Designing a nanobody against an unannotated bacterial protein

The chemical problem at this site was its mixed character. The target, an unannotated bacterial protein or possibly one domain of it, presented hydrophobic and aromatic side chains with acidic ones close by. Covering a greasy surface releases water favorably, but burying a charge or a backbone polar group without a partner has a cost.

The target sequence was: MIIAFFAQRTRLRTEWPDLTAAAHPDGAIWVAWPKHSGAERGDITEDVLRADLLKTGWVDNKLIAIDETWNALRFAQRKDQRHPRKR

The starting nanobody (VHH) was: QVQLVESGGGLVQAGGSLRLSCAASGRISSTYFMAWFRQAPGKEREFVAAVGAGSYTIYADSVKGRFTISRDNAKNTVFLQMNSLKPEDTAVYYCAAARYLPIDGPPGGEAYWGQGTQVTVSS

The predicted pose of the binder on its target:
Amino acid sequence: MIIAFFAQRTRLRTEWPDLTAAAHPDGAIWVAWPKHSGAERGDITEDVLRADLLKTGWVDNKLIAIDETWNALRFAQRKDQRHPRKR
Amino acid sequence: QVQLVESGGGLVQAGGSLRLSCAASGRISSTYFMAWFRQAPGKEREFVAAVGAGSYTIYADSVKGRFTISRDNAKNTVFLQMNSLKPEDTAVYYCAAARYLPIDGPPGGEAYWGQGTQVTVSS
């Protein structure tokens, strides 16, 4: 399991491949981002995360508030991509 | 670039307390994890505790309830309050900063390490 904090969409897109490469095939990646009303506010929303990350074969399955400032969304690799009889 | 310097180690009797500090020489983004690892003689370096952005904290089971990690982002400093110390807590304690923290692996994504501070707990 990996947890990473992002405030900027460009950083998320740049670093996501490294996170997926570091994750266990059965593991999860928690992506944390600032709430829109917080002092750490950036350009990431729940919709942005889905728009950017679902197409990479990772699916969100749990949303939590870490605290008053940060949300986190859990991503897991789709099972058919974890056990690739494929390539 | 960024140097991490630990302090606050020393010799303490079992049941005692110590507070470790780790100061960064440069700015570390609030999105980095700051963490403590330890290494006892003849053993592999092991995870102790980490703090992420906001109030997110993780503890190894062996220290949960006895150790408290905290950070001051304005001062680029992380602390480890160690209470109810036991002889098996004897180790060199290392500070680390990293972009992400795998649950059963080393810190990743531009990880930085301090040189360590000795903690010795006598019976």

All structures and outcomes here were predicted by a model, and none was tested experimentally. Numbering runs sequentially along each chain and follows no antibody scheme. Every edit was made in the binder, and each candidate was compared with the template, meaning the best design up to that point.

The first candidate combined p.Thr31Trp and p.Phe33Ile in CDR1, and the predicted binding call was essentially no change. Thr31 had rested against target Phe5, and tryptophan also reached target Ala7 and Trp70. Ile33 kept the contacts that phenylalanine had made with target Ile3 and Phe5. Either both edits were neutral or they offset each other, and neither was kept.

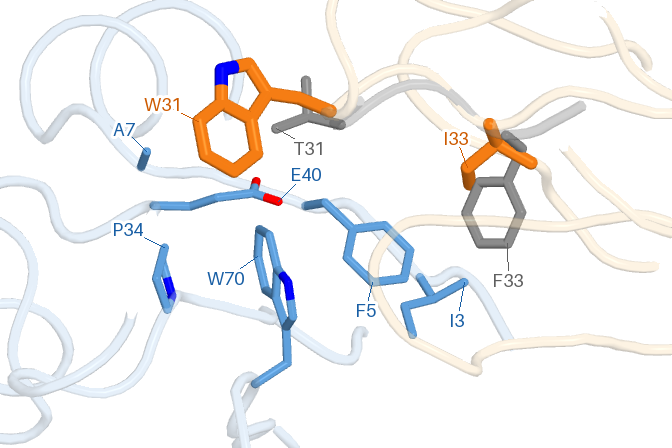
Edits p.Thr31Trp and p.Phe33Ile, with old side chains gray, new ones orange, and target residues including Ile3, Phe5, Ala7 and Trp70 blue. These views use one predicted model apiece and draw its polar contacts as dashes; the description keeps to bonds found in a majority of the models.

Next came p.Ser30Trp, also in CDR1. Think of it as a predicted downgrade to binding. Serine had only grazed target Glu40, whereas tryptophan lay against target Ala7, Pro34 and Trp70. Binder Arg99 and Tyr100 also picked up target Phe6 and Ala4, respectively. The added contacts did not explain the loss, and Ser30 stayed.

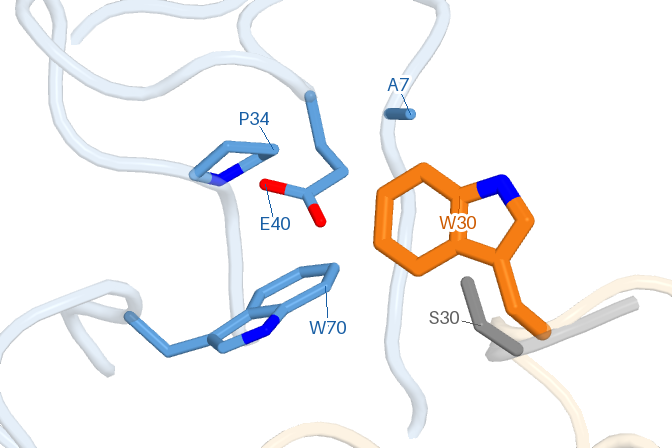
Edit p.Ser30Trp with target Ala7, Pro34, Glu40 and Trp70.

Another candidate paired p.Ala53Leu in CDR2 with p.Asp104Asn in CDR3. It would seem that these left predicted affinity far lower. Ala53 had fitted its methyl group against target Phe5 and Trp70, while Asp104 had only skimmed target His24. No reliable binding pose emerged. Leucine may have crowded the two aromatic side chains, but its effect was not isolated, and the pair was dropped.

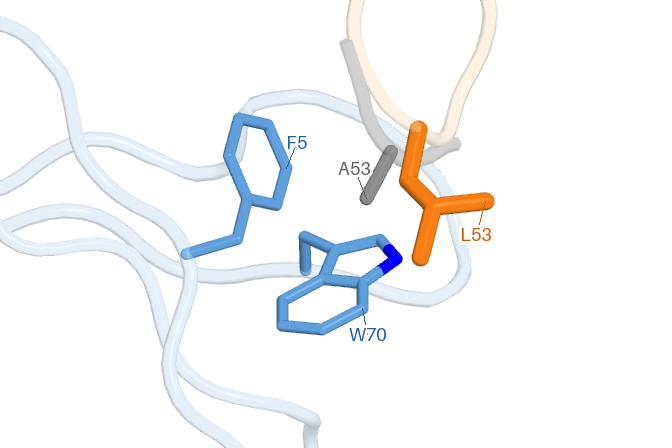
Edit p.Ala53Leu with target Phe5 and Trp70.

Together, the CDR2 edits p.Gly52Asp, p.Ser55Leu and p.Tyr56Ser made modelled binding much weaker. In the template, Gly52 lay just within reach of target Phe5, Ser55 hydrogen-bonded to target Asp67, and Tyr56 covered target Ile3, Phe5 and Ile66. The candidate could not be placed confidently and was discarded. A charge beside an aromatic ring, a lost serine hydroxyl and a missing hydrophobic cover were all plausible causes.

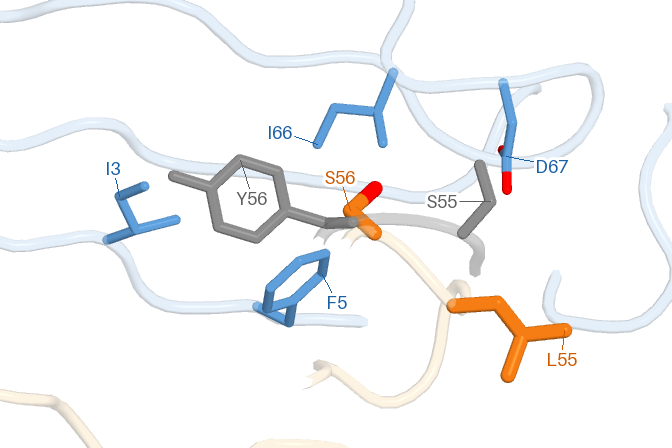
Edits p.Tyr56Ser and p.Ser55Leu, overlaid on the template's pose, with target Ile3, Phe5, Ile66 and Asp67.

After p.Gly52Gln, the binder showed a loss in predicted affinity relative to the template. Glutamine packed against target Phe5, which glycine had only brushed, but binder Ser55 lost its backbone hydrogen bond to target Asp67. Making room for a side chain had probably shifted CDR2, and glycine was retained.

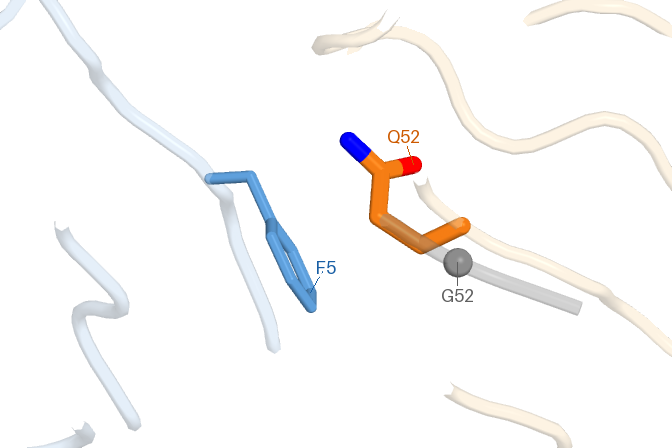
Edit p.Gly52Gln with target Phe5.

For p.Ile58Asp in CDR2, the predicted binding call was a gain. Neither isoleucine nor aspartate made a lasting contact with the target, so the contacts offered no explanation. Replacing a hydrophobic group with a charged one may have acted indirectly, through solvation or loop shape. This candidate became the template.

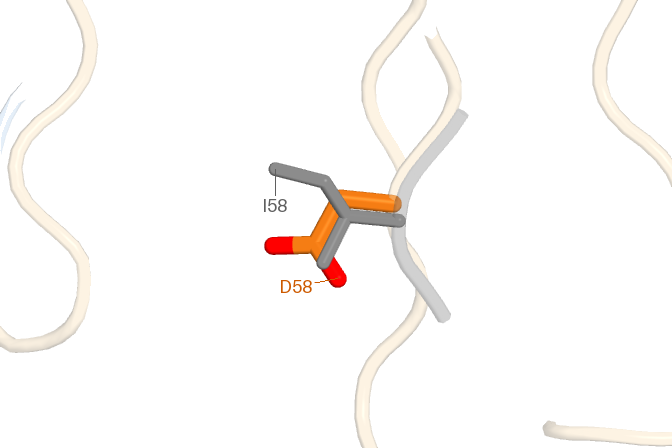
Edit p.Ile58Asp, with no target residue near enough to be drawn.

The next edit was p.Tyr56Phe, best thought of as a downgrade to modelled binding. Both rings sat on target Ile3 and Phe5, differing only by a hydroxyl. Elsewhere, binder Tyr100 gained target Ala4 and binder Leu101 formed a backbone hydrogen bond with target Ile3, while binder Pro102 came away from target Ile2. That mixed exchange gave no clear reason for the loss, and the template stood.

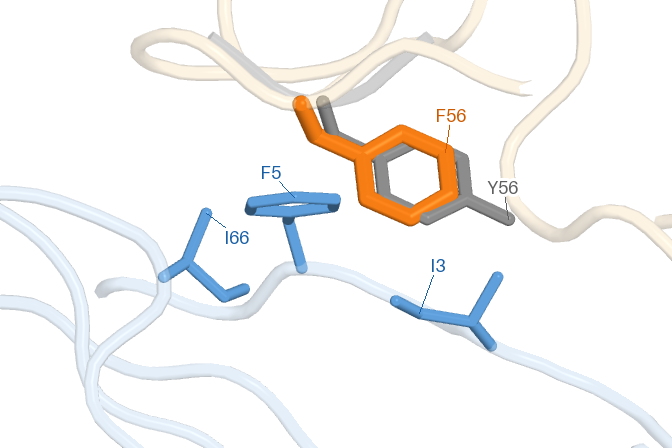
Edit p.Tyr56Phe with target Ile3, Phe5 and Ile66.

The combination of p.Gly52Asp, p.Gly54Glu and p.Arg99Ser seemed to leave computed affinity far lower. Gly52 had lightly touched target Phe5, and Gly54 target Asp67 and Trp70. Arg99 in CDR3, although near the like charge of target Arg11, had formed a salt bridge with target Glu15 and a hydrogen bond to the backbone of target Phe5. No dependable pose was found, and the set was rejected. Losing the salt bridge could have hurt, as could bringing acidic groups toward target Asp67.

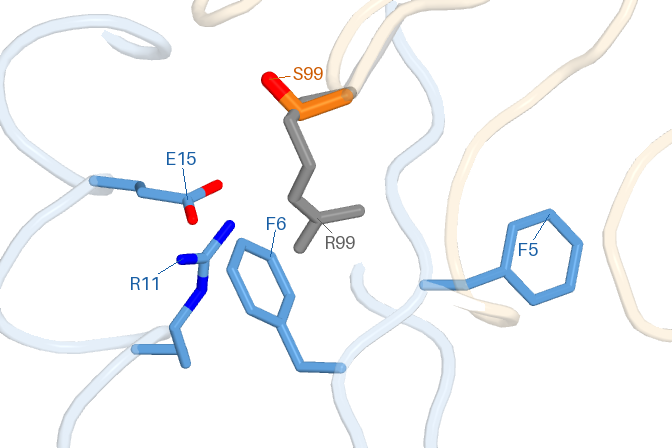
Edit p.Arg99Ser, overlaid on the template's pose, with target Phe5, Phe6, Arg11 and Glu15.

Pairing p.Ala53Leu with p.Arg99Tyr made predicted binding much weaker. The edits put a larger side chain where alanine had met target Phe5 and Trp70, and removed the positive charge facing target Glu15. The binder's position was too uncertain to read new contacts. Either edit could have been responsible, and neither was carried forward.

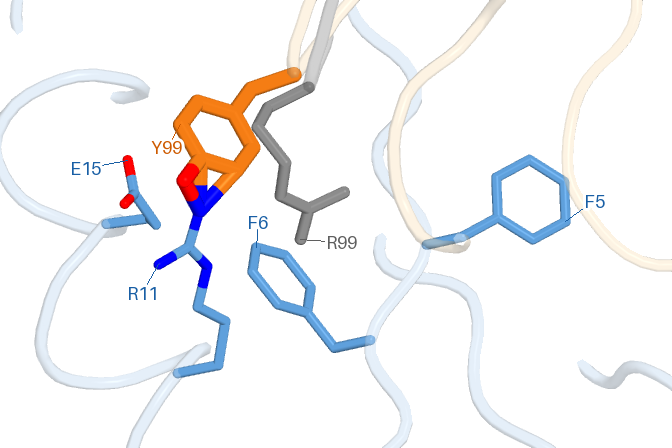
Edit p.Arg99Tyr with target Phe5, Phe6, Arg11 and Glu15.

After p.Gly54Ser, p.Arg99Gln and p.Leu101Tyr, the binder showed a large loss in expected affinity. Ser54 settled against target Phe5 and Trp70, and Tyr101 made a backbone hydrogen bond with target Ile3, which leucine had only grazed. Gln99 kept the bond to the backbone of target Phe5 and added one to target Arg11, but being neutral it could not form the salt bridge with target Glu15. Binder Ser55 also stopped packing against target Asp67. The new contacts apparently did not repay these losses, and the template was unchanged.

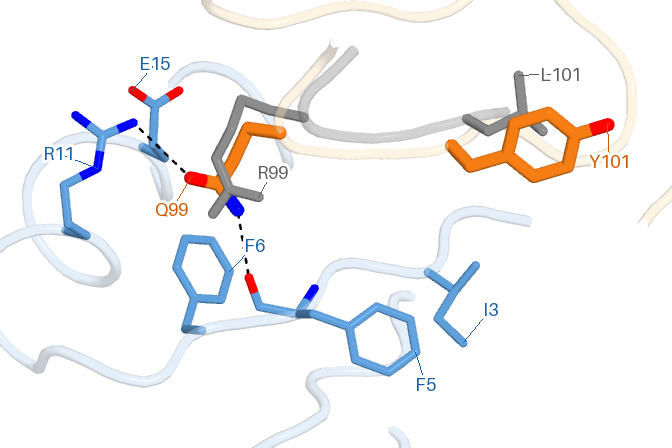
Edits p.Arg99Gln and p.Leu101Tyr with target Ile3, Phe5, Phe6, Arg11 and Glu15.

For p.Ala98Gly with p.Pro102Val, both in CDR3, the predicted binding call was a large gain. Position 98 had no stable target contact before or after, and Val102 only brushed target Met1 and Ile2, whereas proline had packed against Ile2. Other binder residues gained contacts: Leu101 formed a backbone hydrogen bond with target Ile3, Arg99 reached target Phe6, and Phe33 reached target Ala4. Binder Ser30 lost a hydrogen bond to target Glu40. Adding glycine and removing proline both relax backbone restrictions, which may have let the loop settle along the target strand. Both edits entered the template, with their separate shares unknown.

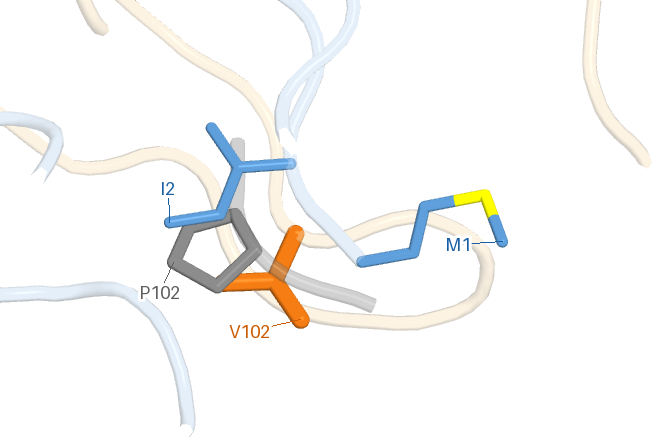
Edit p.Pro102Val with target Met1 and Ile2.

Then came p.Tyr56Ile with p.Tyr100Lys. Think of the pair as a major downgrade to predicted binding. Tyr56 had covered target Ile3 and Phe5, and Tyr100 had occupied a hydrophobic patch formed by target Ile2, Ala4, Leu19 and Ala22. The model gave no trustworthy pose. A charged lysine was probably ill suited to that patch, and isoleucine may have been a poor substitute for a flat ring. Both edits were dropped.

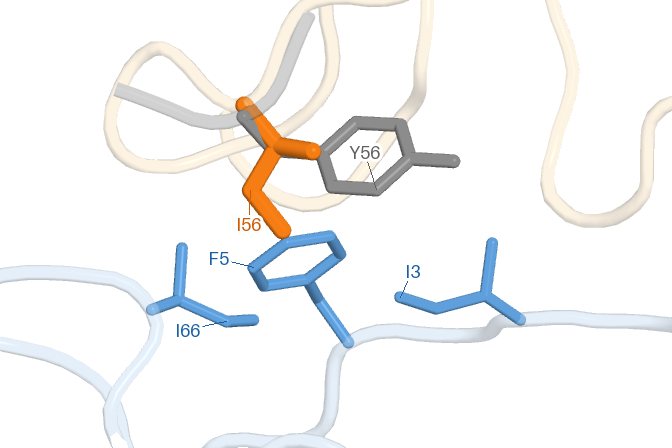
Edit p.Tyr56Ile, overlaid on the template's pose, with target Ile3, Phe5 and Ile66.

Combining p.Tyr56Phe with the CDR3 edits p.Pro107Leu and p.Ala111Ser seemed to leave modelled affinity higher. Phe56 kept tyrosine's contacts with target Ile3 and Phe5, positions 107 and 111 made no persistent target contact in either form, and binder Phe33 lost target Ala4. These contacts did not account for the gain. Since p.Tyr56Phe alone had been unfavorable in an earlier template, either its companions outweighed it or the altered CDR3 changed its effect. All three edits joined the template.

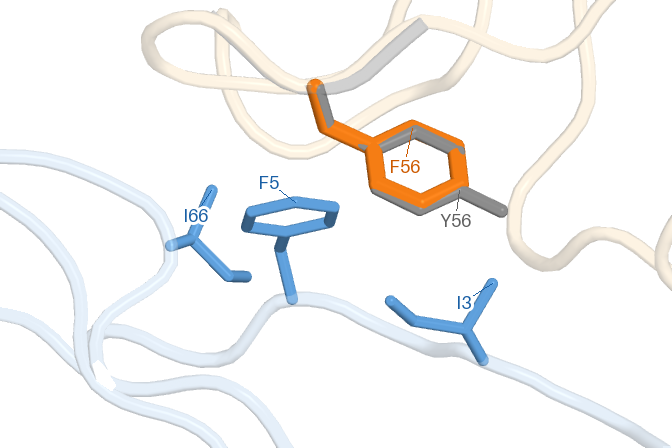
Edit p.Tyr56Phe beside target Ile3, Phe5 and Ile66.

Together, p.Ala53Phe, p.Gly54Val and p.Arg99Lys made predicted binding much weaker. The small Ala53 and Gly54 had both sat near target Trp70, while Arg99 had engaged target Phe5, Phe6 and Glu15. No convincing pose was obtained. The added bulk may have pushed CDR2 away, and lysine, though still positive, lacks arginine's broad hydrogen-bonding head. The causes could not be separated, and the set was discarded.

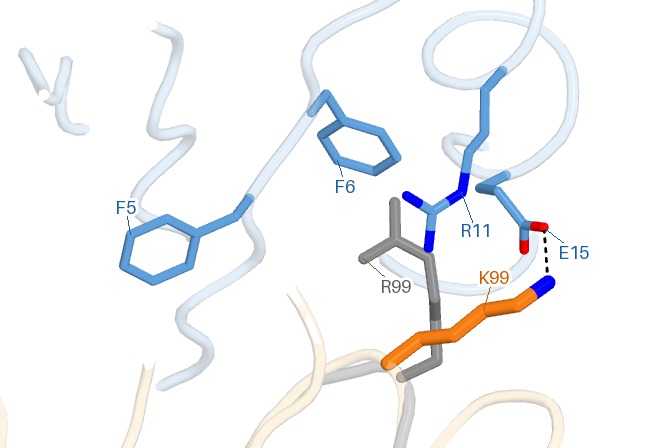
Edit p.Arg99Lys with target Phe5, Phe6, Arg11 and Glu15.

After p.Gly52Phe and p.Tyr100Trp, the binder showed a large loss in computed affinity. Trp100 met the same target residues as tyrosine had, and binder Val102 gained target Ile2. Phe52 spread over target Ile3 and Phe5, but binder Phe33 lost both, and binder Ser55 lost a hydrogen bond to target Asp67. The new ring at 52 appeared to displace existing contacts, although tryptophan could not be cleared of blame. Neither edit was kept.

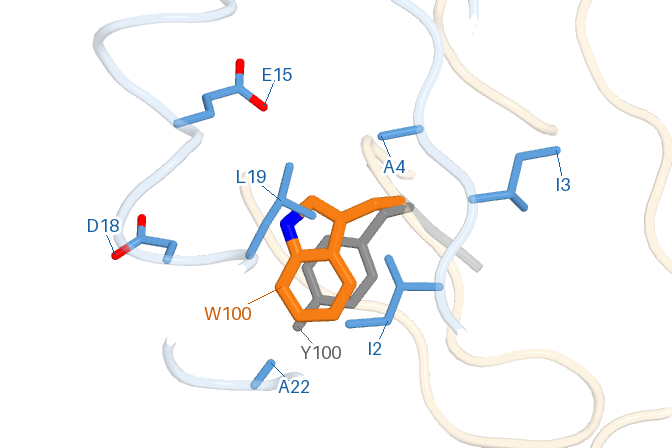
Edit p.Tyr100Trp with target residues including Ile2, Ala4, Leu19 and Ala22.

For p.Ala53Val with p.Val102Asn, the predicted binding call was a large loss. Val53 still met target Phe5 and Trp70, and Asn102 rested against target Ile2, which valine had only skimmed. However, binder Ser55 lost its packing and a hydrogen bond with target Asp67, and binder Leu101 stopped packing against target Ile3. The branched side chain at 53 may have shifted CDR2, but neither edit was isolated, and the template stood.

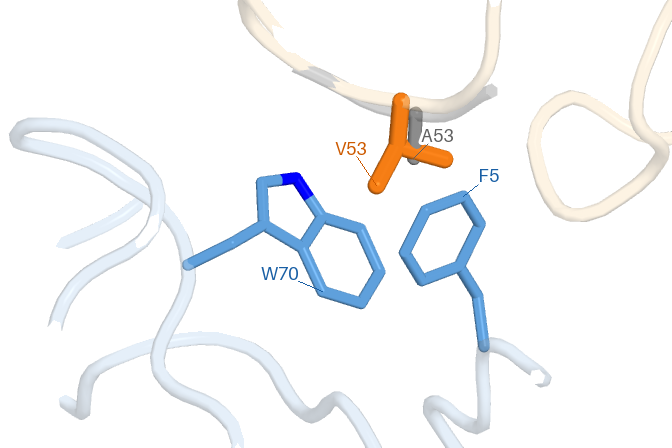
Edit p.Ala53Val with target Phe5 and Trp70.

The best design overall carried p.Tyr56Phe, p.Ile58Asp, p.Ala98Gly, p.Pro102Val, p.Pro107Leu and p.Ala111Ser. Its interface was modelled with confidence, and it was predicted to bind far better than the starting nanobody.

Its sequence was: QVQLVESGGGLVQAGGSLRLSCAASGRISSTYFMAWFRQAPGKEREFVAAVGAGSFTDYADSVKGRFTISRDNAKNTVFLQMNSLKPEDTAVYYCAAGRYLVIDGPLGGESYWGQGTQVTVSS

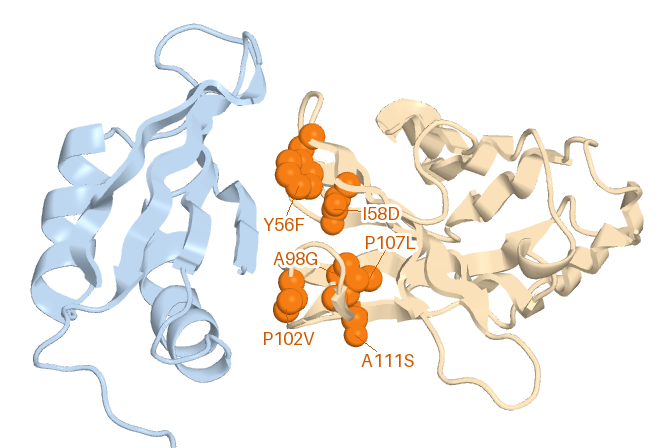
The whole final complex, with the target pale blue, the binder pale orange, and side chains that differ from the start as orange spheres.

The predictions favored a binder that laid CDR3 along the target's N-terminal strand, with backbone hydrogen bonds from Leu101 to target Ile3 and from Ile103 to target Met1. They favored arginine at 99, bridging to target Glu15, and tyrosine at 100, on the hydrophobic patch around target Leu19. Binder Thr31, a hydrophobic side chain at 33 and an aromatic ring at 56 covered target Phe5, while the small Gly52, Ala53 and Gly54 apparently let Ser55 hydrogen-bond to target Asp67.

The predictions argued against tryptophan at 30, extra bulk at 52 to 54, and replacing Arg99 or Tyr100, although much of that evidence came from combined edits. More contacts did not by themselves mean better predicted binding. The favored candidates preserved the central contacts and mostly changed residues at or beyond the edge of the interface.